# Designing a nanobody against ThiS

The target is the thiamine biosynthesis protein ThiS from Desulfosarcina.

Target sequence: MVYLDDIAIAWQEGMTVADLLDDVAADYHYAVVKLDGRLVSRPHFASTPVTDGSRIVPLPMIAGG

Starting nanobody, numbered sequentially along the chain: QVQLVESGGGLVQAGGSLRLSCAASGSFSSIFVMGWYRQAPGKQRDFLAVITSRGRTNYADSVKGRFTISRDNAKNTAYLQMNSLKVEDTAVYYCAALIISGGFHSYWGQGTQVTVSS

Computed backbone of the complex, before any changes:
Amino acid sequence: MVYLDDIAIAWQEGMTVADLLDDVAADYHYAVVKLDGRLVSRPHFASTPVTDGSRIVPLPMIAGG
Amino acid sequence: QVQLVESGGGLVQAGGSLRLSCAASGSFSSIFVMGWYRQAPGKQRDFLAVITSRGRTNYADSVKGRFTISRDNAKNTAYLQMNSLKVEDTAVYYCAALIISGGFHSYWGQGTQVTVSS
Repeated sequence: MVYLDDIAIAWQEGMTVADLLDDVAADYHYAVVKLDGRLVSRPHFASTPVTDGSRIVPLPMIAGG
Repeated sequence: QVQLVESGGGLVQAGGSLRLSCAASGSFSSIFVMGWYRQAPGKQRDFLAVITSRGRTNYADSVKGRFTISRDNAKNTAYLQMNSLKVEDTAVYYCAALIISGGFHSYWGQGTQVTVSS
């Protein structure tokens, strides 16, 4: 299982952060997620694999300042 | 605040069908993911199915082909169509949602009992 916040979903081999978040709601964008305690920025979502048992927490978009 | 309300549970004979509903209400921007889980007494909570806002679905192997998740984005409601029910499907079924409401929040329903008799 992979954990998106505290919601468990099925994991598949080869799944990336982009695959997990592919259907993000159109009116909210995530610039950064926390994957097992490390930060992954949006340009790297498609190249960052998710392992079985990973925990992902999307972080709110940070306003400039 | 956000509420998830499940309905459609009950008693059904083996081989029968039930359709569960989960309606989200309250103040939120959007619902990212909705899903269904179940827990039998003395067992861990099991993942069953999830559906994203774009309609992409994932199923647990144990229910693939028998259960179908769908959602009505206009009504903020997810459905679980359960066919070919077996006695081992007896459990409390929980709806869950990942919702955007000034942030990223997970919510769980109260659960609805499904009992499958032989």

All structures and effects on binding described here are computed, not measured.

## Step 1: I100E and F104W

Both mutations lie in the binder's CDR3. The starting design has no reliable pose, so neither old residue has known partners. What do an acid and a larger ring do here?

Result: The pair is predicted to boost binding greatly and is kept. W104 packs against the target's L4, L21, Y30, V57 and P58, while E100 lies against Y28. Both hydrogen-bond to Y30. Tryptophan plausibly suits this greasy patch with its polar hydroxyl, though the mutations share the credit.

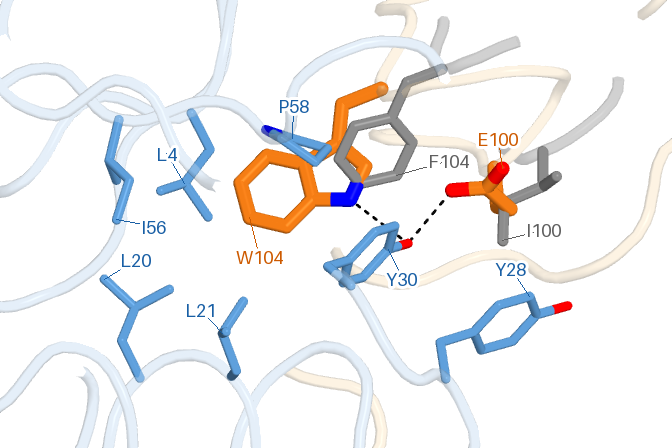
F104W and I100E near target L4, L21, Y28, Y30 and P58, with old side chains gray, new ones orange and target residues blue. Here and below, any dashes link polar atoms that lie close in one sampled model; the text counts only contacts that most of the models share.

## Step 2: S101G

S101, in CDR3, has no lasting contact with the target. Does removing its side chain matter?

Result: The design ranks about the same, and serine stays. Glycine finds no partner either, so this side chain seems to contribute little.

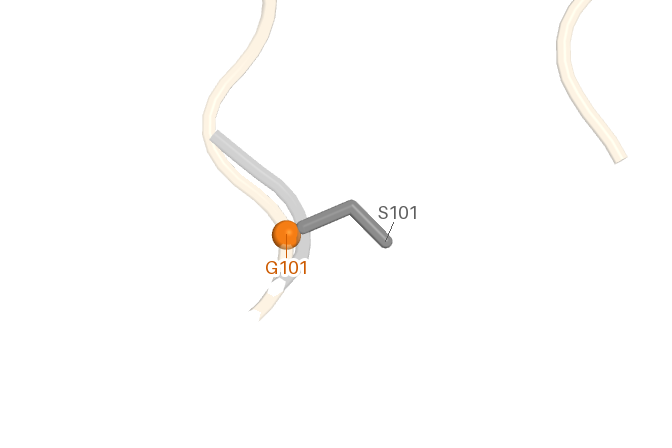
S101G, with no target residue near enough to draw.

## Step 3: S53H

In CDR2, S53 hydrogen-bonds to the backbone of target D23 and V24. How does a ring fare in its place?

Result: This design is predicted to bind worse and is set aside. H53 rests on target A26, but the backbone bonds disappear, as does binder S30's hold on target Y28. A small residue probably fits better this close to the target's main chain.

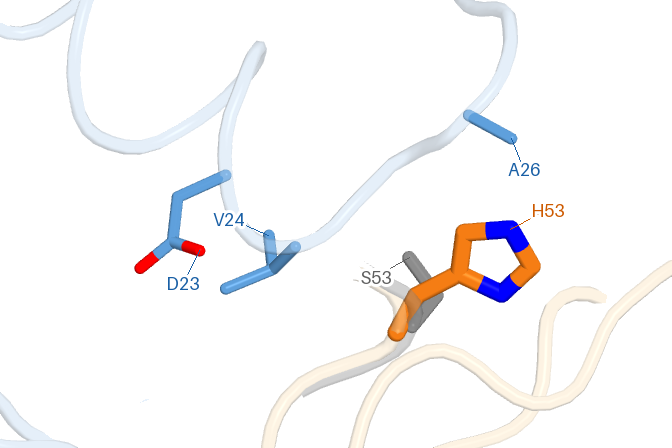
S53H beside target D23, V24 and A26.

## Step 4: S53Y, R56S and E100I

Binder S53 bonds to the target's backbone, R56 in CDR2 forms a salt bridge with target D23, and E100 touches Y28 and Y30. What happens when all three change?

Result: The variant ranks far worse and is dropped. Y53 trades the backbone bonds for packing on V24 and A26, S56 offers D23 a hydrogen bond without the charge, and I100 only grazes Y30. Each loses a polar interaction, so any could contribute.

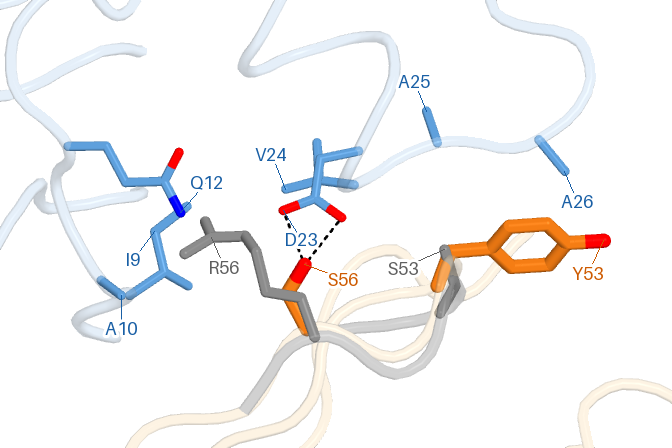
S53Y and R56S, with target D23, V24 and A26 among the residues shown.

## Step 5: F32L, N58S and G102D

F32 in CDR1 packs on target V24, A25 and Y28. N58 in CDR2 touches target A10, and G102 in CDR3 has no steady partner. What follows from two smaller side chains and an added acid?

Result: Together they are predicted to boost binding, and all three carry forward. L32 keeps V24 and A25, while S58 and D102 merely brush A10 and P60. Binder R54 gains a backbone-to-backbone bond with target D23, and E100 now packs on Y30. The loops may settle better, but no single mutation can be credited.

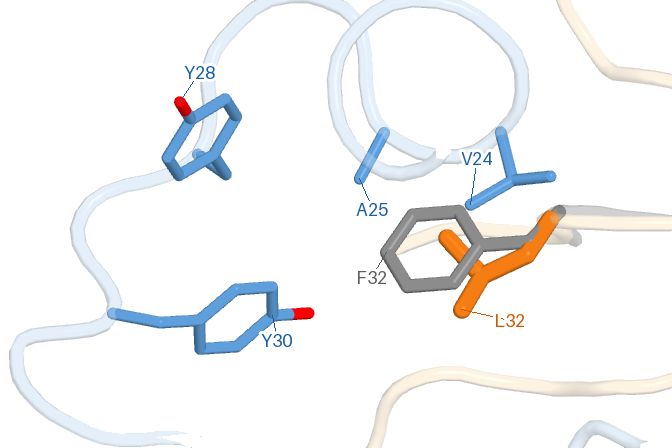
F32L near target V24, A25, Y28 and Y30.

## Step 6: M34W

M34, in CDR1, makes no steady target contact. Can a bulkier residue here make a difference?

Result: The design ranks better and becomes the best design so far. W34 has no steady target contact either, but CDR2 shifts: T52 moves from target V24 to I9, S53 bonds to D23 through its own backbone, and R54 packs on D22. The effect is presumably indirect, perhaps through packing inside the nanobody.

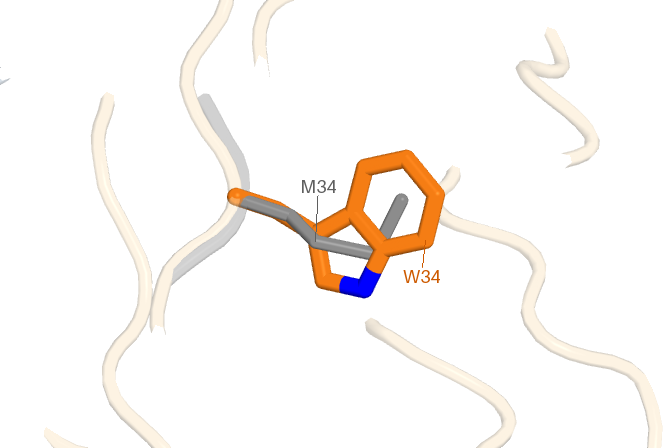
M34W, with no target residue close enough to show.

## Step 7: S29D

S29 is another CDR1 residue without a regular partner on the target. What does a negative charge do here?

Result: Predicted binding is essentially unchanged, and the mutation is not kept. D29 also stays clear of the target, which may explain why the charge is tolerated.

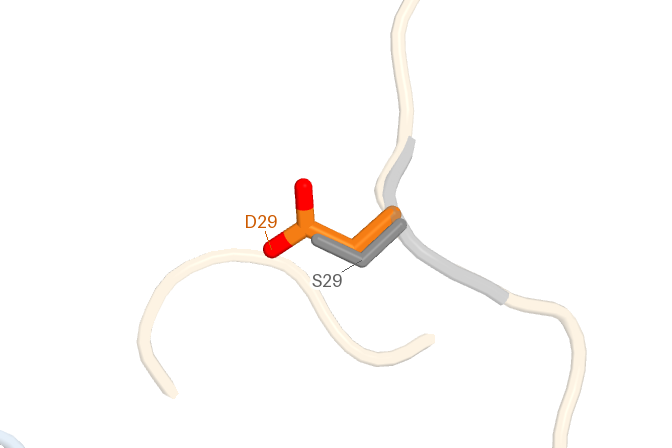
S29D, with no target residue within drawing range.

## Step 8: V50D

V50, in CDR2, packs against I9 on a target strand. How does aspartate compare?

Result: The mutation is predicted to diminish binding, so valine remains. D50 still touches I9, while binder T52 loses that contact and A96 loses target I7. The likely cost is placing a charge, which prefers water, against a hydrocarbon side chain.

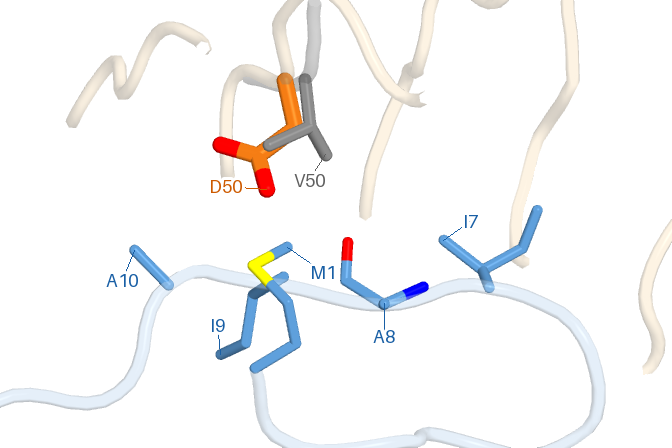
V50D facing target I7, A8, I9 and A10.

## Step 9: W104V

Binder W104 now touches target L4, L21, V24, Y30, V57 and P58, and hydrogen-bonds to Y30. What if it shrinks but stays hydrophobic?

Result: The design is predicted to bind far worse and is discarded. V104 reaches only Y30 and P58, and its side chain cannot hydrogen-bond. This lone change suggests that the patch needs tryptophan's breadth, its ring NH, or both.

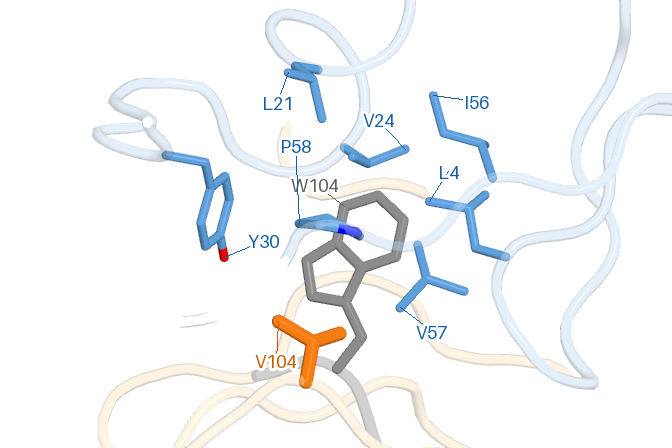
W104V among target L4, L21, V24, Y30, V57 and P58.

## Step 10: L32F, S58N and E100I

Binder L32 packs on target V24 and A25, S58 skims A10, and E100 packs on and hydrogen-bonds to Y30. What does restoring the three starting residues do?

Result: The trio ranks far worse and is not adopted. F32 leaves V24 and touches A25, Y28 and Y30, N58 regains A10, and I100 lies on Y28 without bonding to Y30. Losing that bond may matter, but undoing two mutations from step 5 could too.

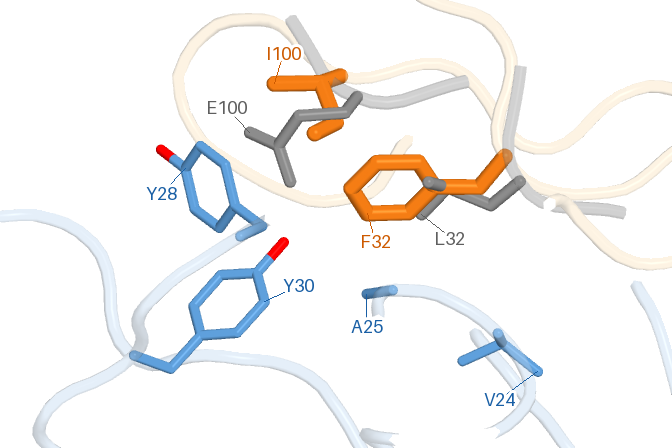
L32F and E100I near target V24, A25, Y28 and Y30.

## Step 11: L32M, R54N and L98F

Binder L32 touches target V24 and A25. R54 in CDR2 forms a salt bridge with D22 and bonds to the backbone of D22 and D23, while L98 in CDR3 packs on L4. How does this exchange of packing and charge play out?

Result: It is predicted to diminish binding sharply and is rejected. M32 adds L4, and F98 adds D5 and P58. N54 still bonds to the target's backbone but loses the salt bridge. That loss or crowding near L4 could be responsible, and the extra contacts do not compensate.

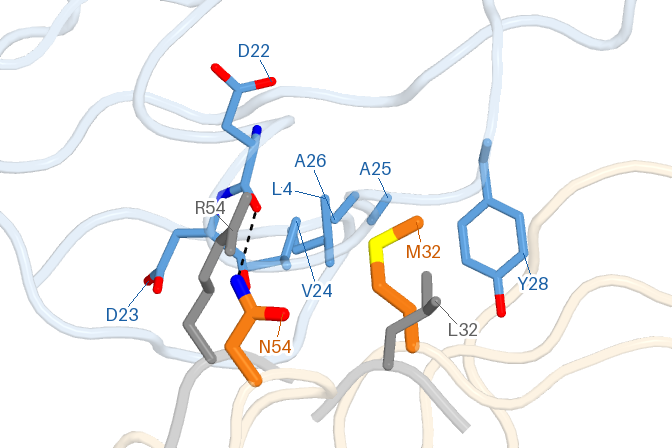
R54N and L32M near target L4, D22, D23, V24 and A25.

## Step 12: S106K

S106, in CDR3, hydrogen-bonds to target D5 and the backbone of D6, and packs on D6. What does lysine do beside two acids?

Result: The design ranks far worse, so serine stays. K106 keeps the D6 contacts, but loses the bonds to D5 and forms no salt bridge. This target loop seems to favor a short, well-placed hydroxyl over a long, flexible cation.

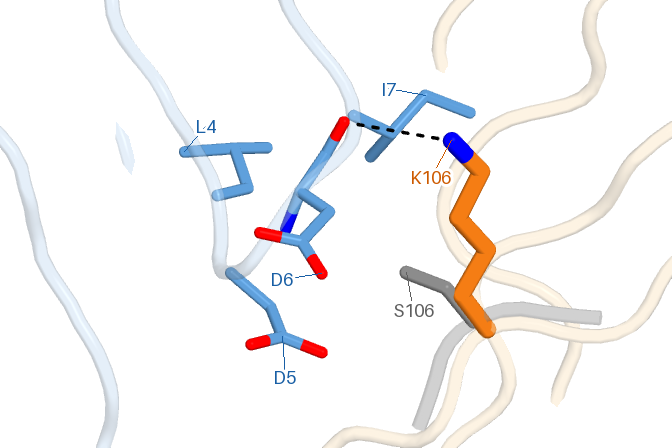
S106K beside target L4, D5, D6 and I7.

## Step 13: V50G

Binder V50 still lies against target I9. What if its side chain goes altogether?

Result: The variant ranks about level with the best design so far, which is retained. G50 loses I9, but binder framework residues Y37 and F47 engage target A8, and S58 bonds to A10's backbone. These gains may offset the loss. Set beside step 8, this suggests that a charge here costs more than a gap.

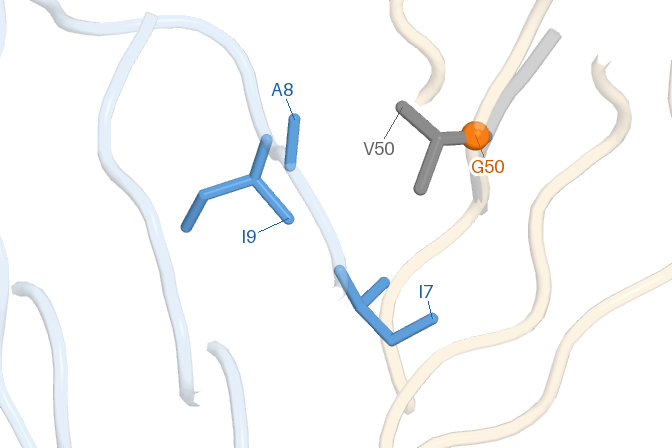
V50G opposite target I7, A8 and I9.

## Step 14: D102G and W104F

Binder D102 has no steady partner, while W104 spans the hydrophobic patch and bonds to target Y30. How do the original glycine and phenylalanine compare?

Result: This design is predicted to bind much worse and is dropped. G102 has no steady contact. F104 keeps L4, Y30 and P58 but loses L21, V24, V57 and the hydrogen bond. Given step 9, the smaller ring is the likelier cause, though glycine may also loosen the loop.

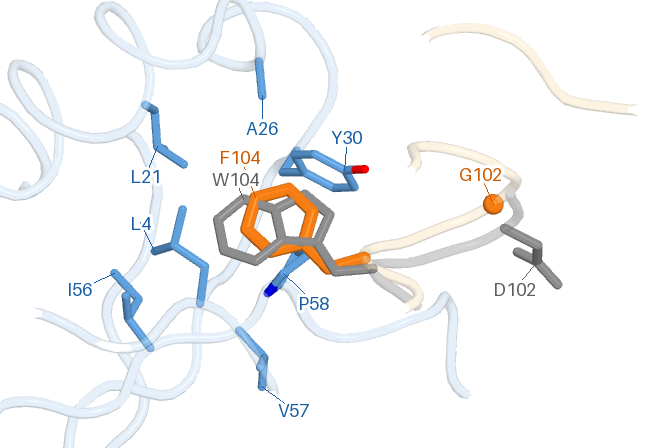
W104F and D102G, with target L4, L21, Y30, V57 and P58 among those shown.

## Step 15: S29D, T52I and E100D

Binder S29 has no steady contact. T52 in CDR2 packs on target I9 and D23 and hydrogen-bonds to D23, while E100 holds Y30. What comes of adding an acid, removing a hydroxyl and shortening a side chain?

Result: The combination ranks far worse and is not kept. D29 remains uninvolved, and D100 preserves both interactions with Y30. I52 loses I9 and the bond to D23, and binder S53 loses its bond to D23 too. Since S29D alone changes little, suspicion falls on T52I, although E100D is not cleared.

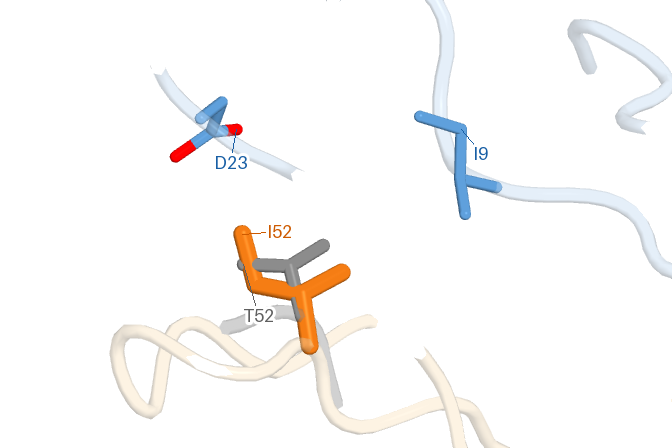
T52I next to target I9 and D23.

## Step 16: L32F, W104F and S106K

Binder L32 rests on target V24 and A25, W104 covers the patch around L4 and Y30, and S106 bonds to D5 and D6. What happens when all three sites change?

Result: The variant is predicted to bind far worse and is discarded. It has no dependable pose, so contacts cannot explain the outcome. S106K is already costly alone, and the other two mutations may add to that.

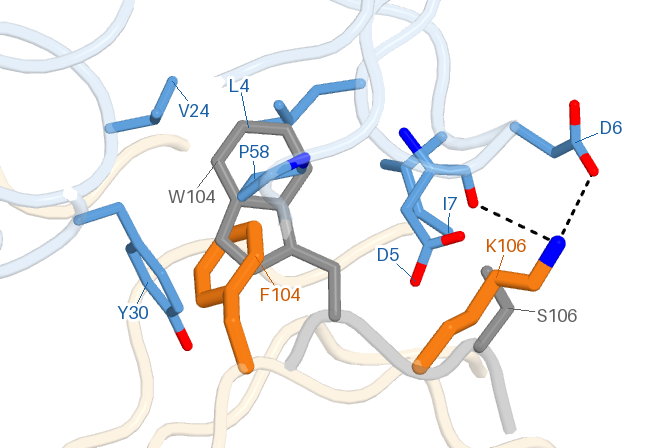
W104F and S106K near target L4, D5, D6, Y30 and P58.

## The final design

The best design overall comes from step 6 and carries F32L, M34W, N58S, I100E, G102D and F104W. It ranks far better than the start, and its interface is predicted with confidence.

Final sequence: QVQLVESGGGLVQAGGSLRLSCAASGSFSSILVWGWYRQAPGKQRDFLAVITSRGRTSYADSVKGRFTISRDNAKNTAYLQMNSLKVEDTAVYYCAALIESDGWHSYWGQGTQVTVSS

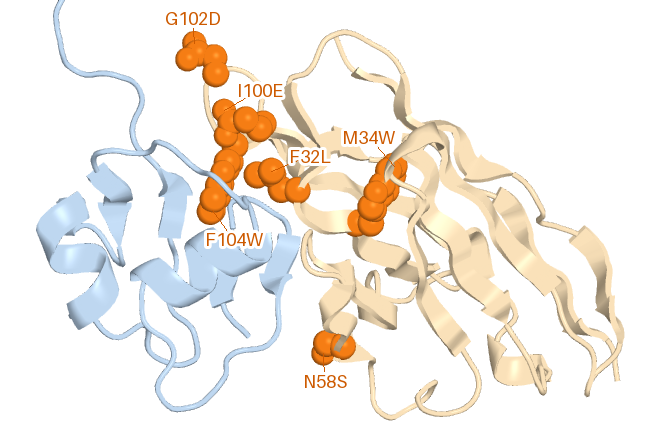
The final complex, with the target pale blue, the binder pale orange and side chains that differ from the start as orange spheres.

## What this target wants from a binder

The predictions most clearly favor two CDR3 residues: tryptophan at 104, covering the target's hydrophobic patch and bonding to Y30, and serine at 106, bonding to D5 and D6. In CDR2, they favor a small serine at 53 against the target's backbone. Tryptophan at binder position 34 appears to help indirectly.

Combined mutations give weaker support for the binder's E100 at target Y30, L32 at V24 and A25, T52 at D23, and R54 and R56 paired with D22 and D23. Binder positions 29 and 101 tolerate the changes tried, and position 50 accepts valine or glycine.

The predictions argue against a smaller side chain at 104, lysine at 106, a ring at 53, and an acid at 50 facing the target's I9.